# Designing a nanobody against ribosomal protein L35Ae

Target, 50S ribosomal protein L35Ae from Conexivisphaera calida: MGPSMRAIIVGYRRGPGKIYQDVALVRVLSWDRSTDLRGWNVVAVDAKGNRYEGIVIRRHGNGDVVRVRFKPNLPGQMIGHPVDMQPGPNMKAN

Starting nanobody: QVQLQESGGGLVQAGGSLRLSCAASGSIFSIKLVGWYRQAPGKQREFVAISHGEYKEYAGSVKGRFTISRDNAKNTVYLQMNSLEPEDTAVYYCNVFKGARDYWGQGTQVTVSA

The two are predicted to dock like this:
């Protein structure tokens, strides 16, 4: 019932010759980029009901994509699935 | 690498319809995540529609009027725009996300007159 933003998982963070499997890339839909999303909670639920929780770390590039560290790691089949984002429990927007 | 080319824009009266096309290099069947964005003069590029498999999502302002689709045989993504309003006037961009990177077309102008 609280505020949330719609998003979609678009991939994993990459470095030279490596994929950071604990860091997902998430495209935030209808984000005007004025809100700092660092520290926001991201919840993904797969078809079996398994729950994955993540925290926004920082922006990825200059667009609408953010880096989200998940625990446990998101499985690759979650790429392309929608997720919801919302402020952390005690977070105040700055 | 992915190369995208939009087409189908133009001038249309309010209430009218247009169908945008986005031709992609290589097969878009292997590229599961495609979308449409738009940018009006003096505004930031904004989300319009996104598609992944059977999942589709639309900006609230276009929901019910716009439909994203694809034709894998023609390697093309579409945006069907119905019941157009002057506020839909913008350059429309096709988008693909692949390899942790966005790919964008050059855009096609849509102008809706009252």
């Amino acid at each position: 019932m609280g505020p949330s933003m719609r998003a979609i998982i678009v991939g994993y963070r990459r470095g030279p010759g490596k994929i950071y499997q604990d860091v997902a890339l998430v495209r935030v839909l209808s984000w005007d980029r004025s809100t700092d999303l660092r520290g926001w909670n991201v919840v993904a639920v797969d078809a079996k009901g398994n729950r994955y929780e993540g925290i926004v770390i920082r922006r990825h590039g200059n667009g609408d994509v953010v880096r989200v560290r998940f625990k446990p790691n998101l499985p690759g089949q979650m790429i392309g699935h929608p997720v919801d984002m919302q402020p952390g429990p005690n977070m105040k927007a700055n | 690498q992915v190369q995208l080319q939009e087409s189908g824009g133009g001038l249309v009266q309010a209430g009218g319809s247009l169908r945008l096309s986005c031709a992609a290099s290589g097969s878009i069947f292997s590229i599961k995540l495609v979308g449409w964005y738009r940018q009006a003069p003096g505004k930031q590029r904004e989300f319009v529609a996104i598609s992944h498999g059977e999942y589709k999502e639309y900006a609230g302002s276009v929901k019910g009027r716009f439909t994203i689709s694809r034709d894998n045989a023609k390697n093309t993504v579409y945006l069907q725009m119905n019941s157009l309003e002057p506020e839909d006037t913008a350059v429309y961009y096709c988008n693909v996300f692949k390899g942790a990177r966005d790919y964008w077309g050059q855009g096609t102008q849509v102008t809706v007159s009252a």

The target site includes strand residues Arg6, Ile8, Val10, Leu25, Arg27, Val65, Gly80 and Pro82, with Leu29, Arg33, His60, Asp64 and Ile79 in loops. Numbering is sequential along each chain, rather than by an antibody scheme.

All structures and binding effects here are predictions, and experiments might show otherwise. Each design is compared with the parent sequence, the best one so far. Initially this is the starting nanobody, which has no reliably modelled position on the target.

## Design 1: F97L

Problem: What happens when Phe97 in the binder's CDR3 becomes leucine?

Solution: Computed binding goes down. Leucine is still hydrophobic but lacks the broad aromatic face, which may matter here. Neither version docks reliably, so no lost contact can be identified.

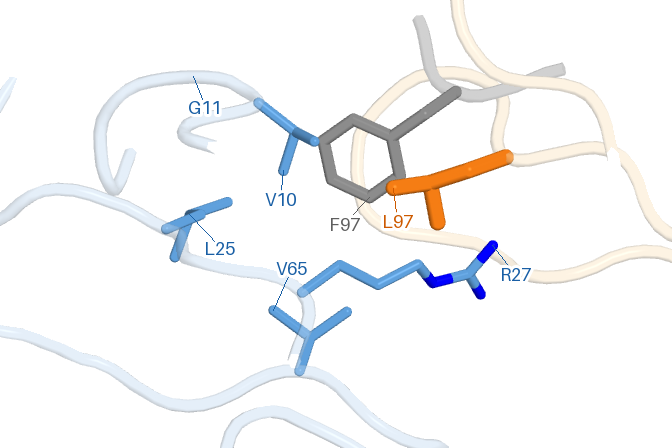
F97L near target Val10, Leu25 and Val65, with the old side chain gray, the new one orange and target residues blue. In every panel, a dashed line is a polar contact in that particular model; some don't hold up in repeat predictions, and the text doesn't count them.

## Design 2: H52F and D102L

Problem: How does the binder fare with phenylalanine for His52 in CDR2 and leucine for Asp102 in CDR3?

Solution: It is expected to be a weaker binder. Both substitutions replace polar groups with hydrocarbon, but the placement stays uncertain and their effects cannot be separated.

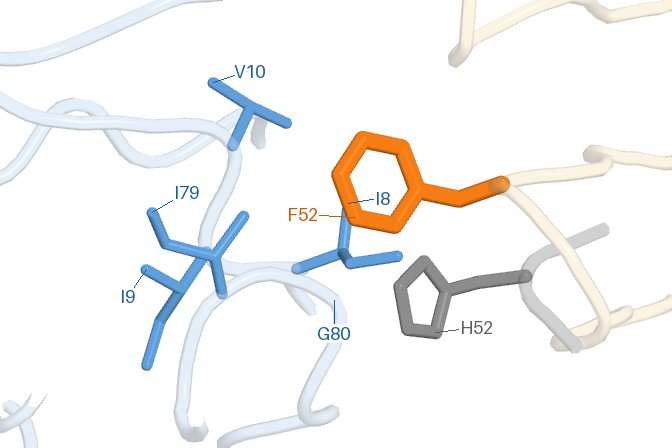
H52F beside target Ile8, Val10 and Ile79.

## Design 3: A100D and D102E

Problem: What comes of aspartate at 100 and glutamate at 102, both in CDR3?

Solution: Computed binding hardly moves. The loop gains one acid and lengthens another without finding a definite position on the target. The parent sequence stays.

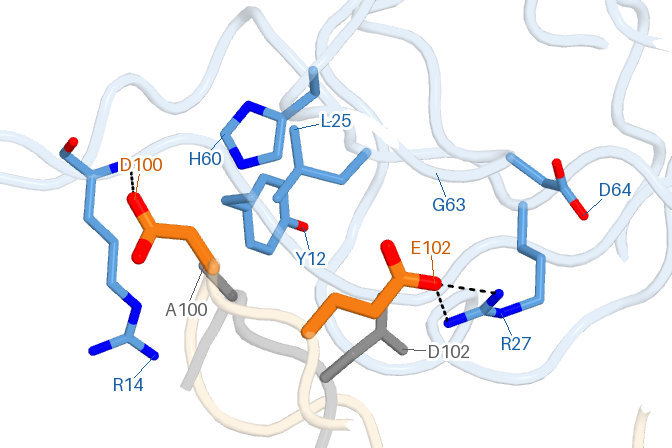
A100D and D102E with target Arg14, Arg27, His60 and Asp64.

## Design 4: Y55I and F97L

Problem: Does isoleucine for Tyr55 in CDR2, combined with F97L, alter the prediction?

Solution: A weaker binder is expected. Two aromatic rings give way to aliphatic side chains, and docking remains unresolved. F97L is unfavorable alone, so isoleucine need not be responsible.

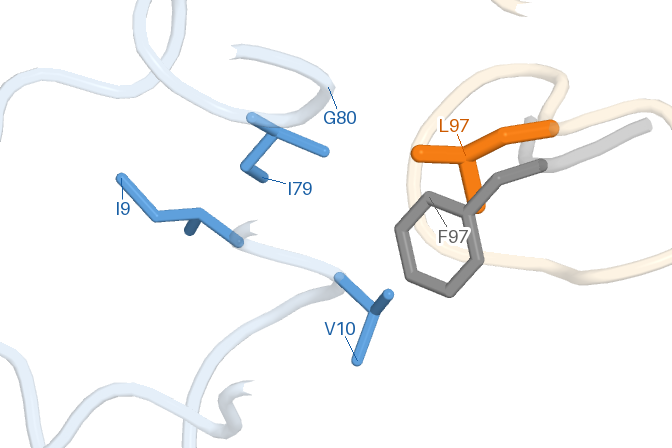
F97L near target Val10 and Ile79, with the old binder overlaid on the new pose.

## Design 5: Y55L and F97Y

Problem: What about leucine at CDR2 position 55 with tyrosine at CDR3 position 97?

Solution: The pair lowers computed binding. Position 55 loses its ring, while 97 gains a hydroxyl that would be costly to bury without a partner. No dependable contacts are available to test that idea.

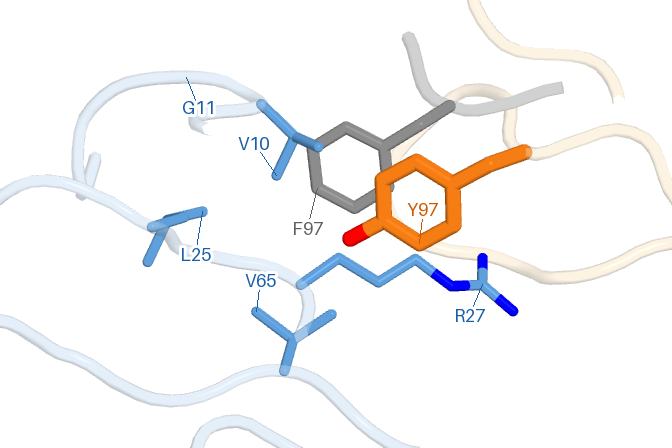
F97Y with target Val10, Leu25, Arg27 and Val65.

## Design 6: Y55H and E57Q

Problem: How does CDR2 respond to histidine at 55 and glutamine at 57?

Solution: Computed binding falls. The ring at 55 shrinks and 57 loses its negative charge, but with the binder's position unsettled, the cause is unclear.

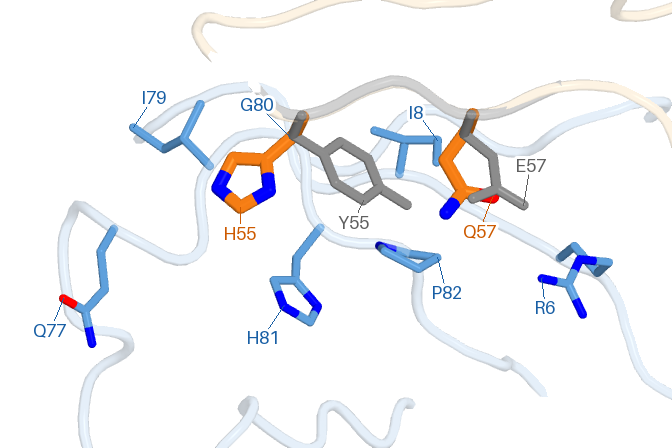
Y55H and E57Q near target Arg6, Ile8 and Pro82, with the old binder overlaid on the new pose.

## Design 7: A100L and D102G

Problem: What if CDR3 takes leucine at 100 and glycine at 102?

Solution: This design is expected to bind more weakly. It adds bulk at one position and trades an acid for flexibility at the other, again without a trustworthy interface to explain the result.

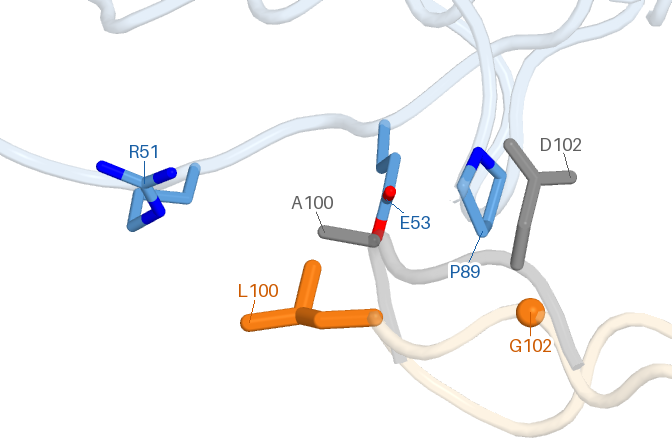
A100L and D102G near target Arg51, Glu53 and Pro89, with the old binder overlaid on the new pose.

## Design 8: G99W

Problem: What does tryptophan do in place of Gly99 in CDR3?

Solution: Computed binding goes down. Glycine permits backbone turns that larger residues resist, so tryptophan may strain or crowd the loop. The uncertain docking cannot confirm this.

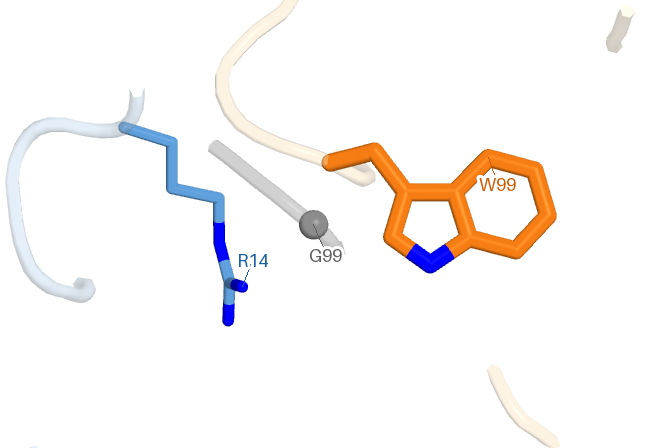
G99W beside target Arg14.

## Design 9: D102N

Problem: How does asparagine compare with Asp102 in CDR3?

Solution: It gives a weaker predicted binder. Asparagine keeps nearly the same shape but is neutral, which suggests that the charge matters, although no partner can yet be assigned.

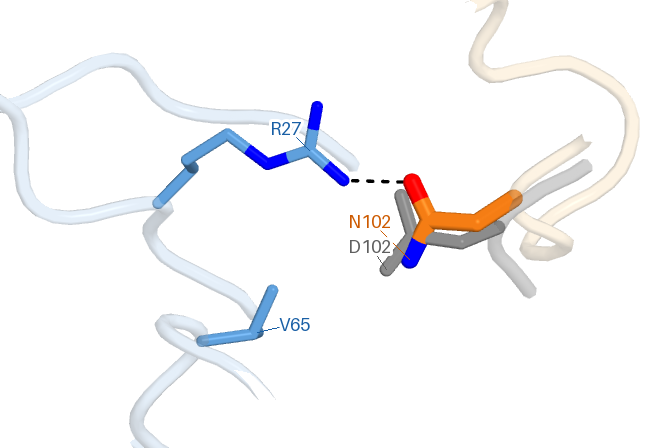
D102N with target Arg27 and Val65.

## Design 10: Y55R and E57P

Problem: What follows from arginine at 55 and proline at 57 in CDR2?

Solution: Computed binding is about the same, though contacts now emerge. Arg55 hydrogen-bonds to the backbone of target Gln77 and rests against His81, while Pro57 grazes target Ile8. These bring no clear advantage, and the parent sequence is kept.

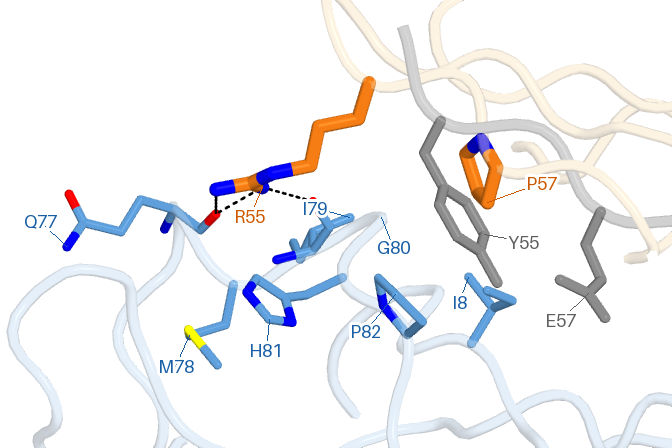
Y55R and E57P with target Ile8, Gln77 and His81.

## Design 11: L33I and F97Y

Problem: How does isoleucine for Leu33 in CDR1 fare alongside F97Y?

Solution: The design is expected to be a weaker binder, and its placement is undetermined. Isoleucine moves a branch closer to the backbone. Both designs containing Tyr97 lose ground, but neither isolates its hydroxyl.

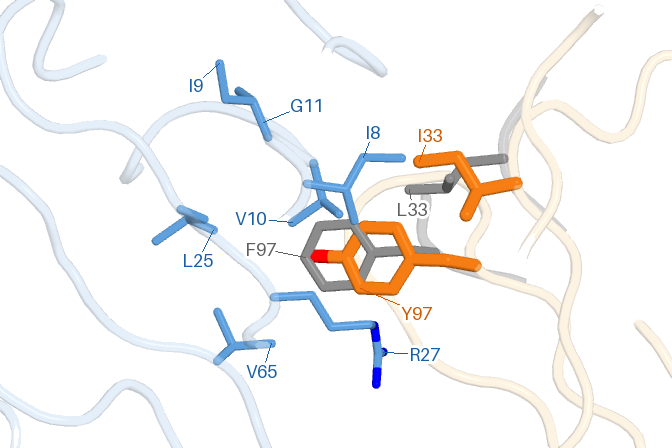
L33I and F97Y with target Ile8, Val10, Leu25 and Val65.

## Design 12: N95K and G99Y

Problem: What is the effect of lysine at 95 and tyrosine at 99 in CDR3?

Solution: Computed binding drops. As with G99W, a ring replaces glycine, this time alongside an added positive charge. No reliable complex shows which matters.

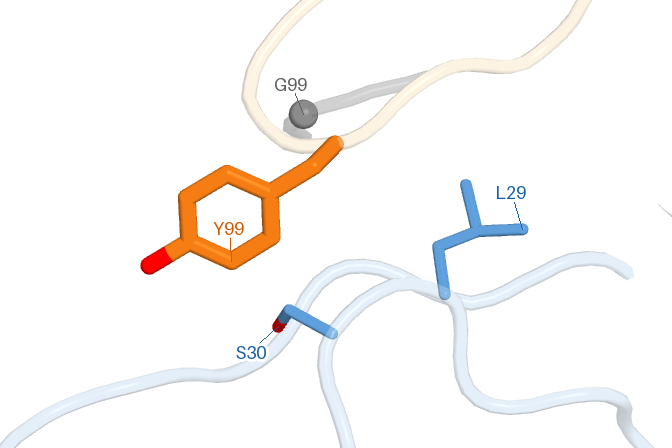
G99Y near target Leu29 and Ser30, with the old binder overlaid on the new pose.

## Design 13: L33V and G53L

Problem: What happens with valine at CDR1 position 33 and leucine at CDR2 position 53?

Solution: Computed binding goes up, and this becomes the parent sequence. The binder now has a defined position, with Val33 against target Ile8 and Val10, where a compact hydrophobic side chain plausibly fits well. Leu53 makes no consistent target contact but could influence the loop's shape, so neither substitution gets sole credit.

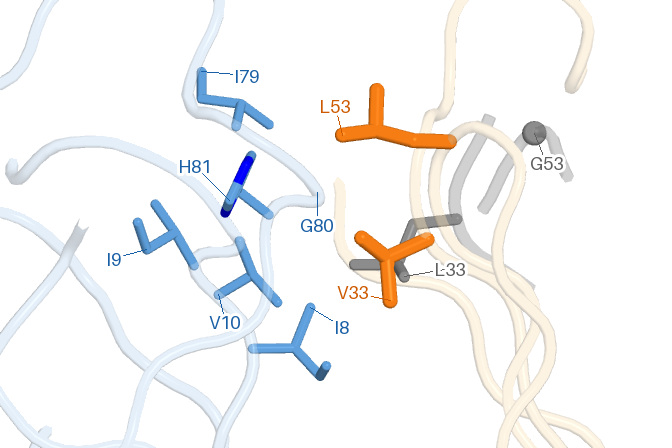
L33V and G53L with target Ile8, Val10 and Ile79.

## Design 14: Y55Q and A100T

Problem: How do glutamine at 55 in CDR2 and threonine at 100 in CDR3 affect the new parent sequence?

Solution: A stronger binder is expected, and both are carried forward. Tyr55 lay against target Pro82, whereas Gln55 only brushes Pro82 and Arg6. Thr100 keeps alanine's contact with target Arg14 and its backbone hydrogen bond to His60, and also reaches Leu25. That added packing may help, as may the slimmer residue at 55.

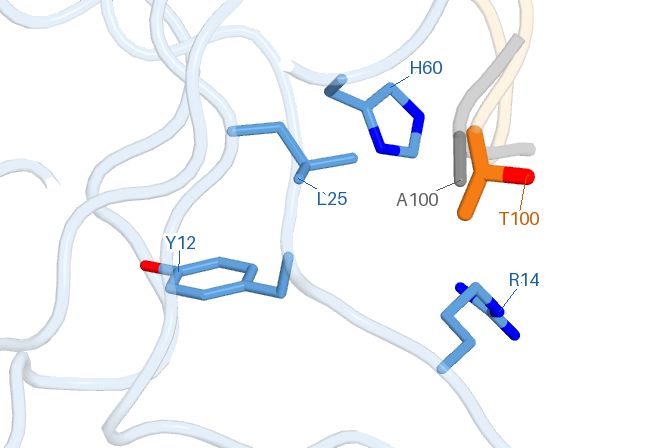
A100T with target Arg14, Leu25 and His60.

## Design 15: N95D and D102E

Problem: What results from aspartate at 95 and glutamate at 102 in CDR3?

Solution: Computed binding goes down sharply, and the defined placement is lost. In the parent sequence, Asn95 lightly touches target Arg27, and Asp102 forms a salt bridge with that arginine while lying near target Asp64. A second acid may add repulsion, or the longer glutamate may fit poorly. Design 3 includes D102E with little net change, though in a poorly docked background, so the cause remains open.

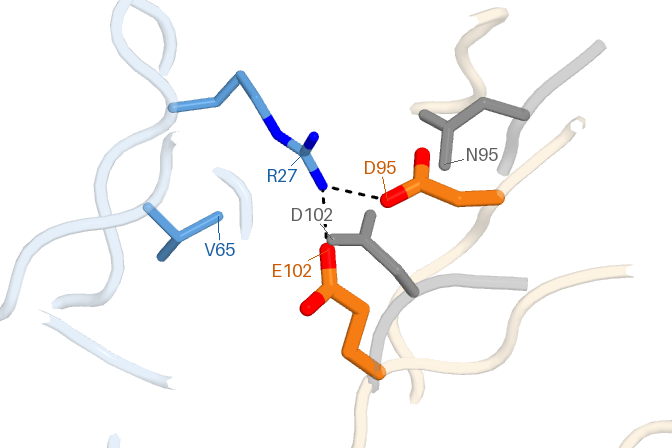
N95D and D102E with target Arg27 and Val65.

## Design 16: H52V

Problem: How does valine compare with His52 in CDR2?

Solution: It is expected to make a stronger binder and joins the parent sequence. His52 contacted target Ile8, Gly80 and Pro82 and hydrogen-bonded to the Gly80 backbone. Val52 gives up that bond and Pro82, keeps Ile8 and Gly80, and adds Ile79.

Its neighbors adjust too. Binder Leu53 now meets target Ile79, and Gln55 settles against Ile8 and Gly80. Meanwhile binder Lys32, Val33 and Ile50 lose contact with target Ile79, Ile8 and Leu29, respectively. The smaller side chain seems to let CDR2 fit this hydrophobic patch well enough to outweigh those losses.

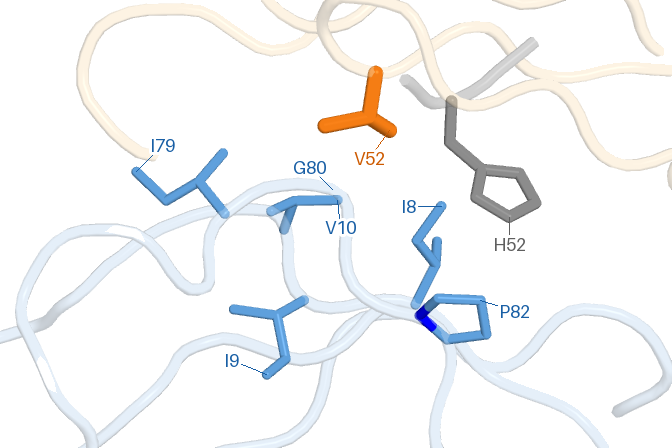
H52V with target Ile8, Ile79, Gly80 and Pro82.

## Design 17: F29K and T100G

Problem: What comes of lysine for Phe29 in CDR1 and glycine for Thr100 in CDR3?

Solution: Computed binding rises, and both are kept. Neither residue at binder position 29 contacts the target consistently. Gly100 loses threonine's contact with target Leu25 but preserves the backbone hydrogen bond to His60, so that packing appears dispensable. The contacts do not explain the gain, which could reflect a freer CDR3 or a more polar CDR1.

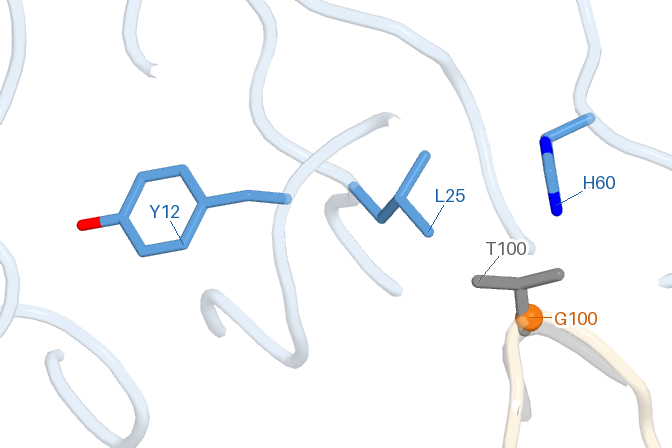
T100G with target Tyr12, Leu25 and His60.

## The resulting nanobody

The best design is Design 17: QVQLQESGGGLVQAGGSLRLSCAASGSIKSIKVVGWYRQAPGKQREFVAISVLEQKEYAGSVKGRFTISRDNAKNTVYLQMNSLEPEDTAVYYCNVFKGGRDYWGQGTQVTVSA

It differs from the start by F29K, L33V, H52V, G53L, Y55Q and A100G. It is expected to be a much stronger binder, with moderate confidence in the modelled interface.

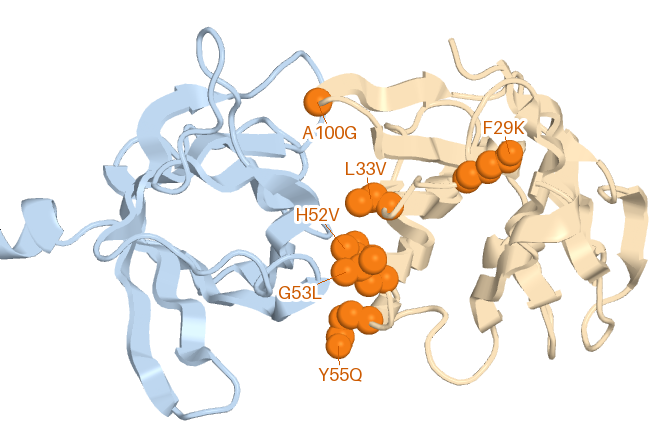
The whole final complex, with the target pale blue, the binder pale orange and side chains that differ from the start as orange spheres.

## What this target wants

The predictions favor compact hydrophobic side chains over the target's Ile8, Val10 and Ile79. Binder Val52 reaches all three and has the clearest individual support. Around it, Val33 meets Val10, Ile50 meets Ile8 and Arg27, Leu53 meets Ile79, and Gln55 lies along Ile8, Gly80 and Pro82. Aromatic binder residues cover nearby surface: Phe97 sits on target Val10, Leu25 and Val65, and framework Phe47 on Leu29.

The modelled interface also pairs acids with the target's arginines, binder Glu57 with Arg6 and Asp102 with Arg27. The backbones of binder Arg45, Tyr58 and Gly100 hydrogen-bond to target Arg33, Arg6 and His60, respectively. Position 100 needs no side chain for that role.

The predictions argue against leucine at 97, tryptophan at 99 and asparagine at 102, though each is tested alone only in the poorly docked starting nanobody. Above all, they disfavor combining Asp95 with Glu102, and favor keeping Asn95 and Asp102 beside target Arg27.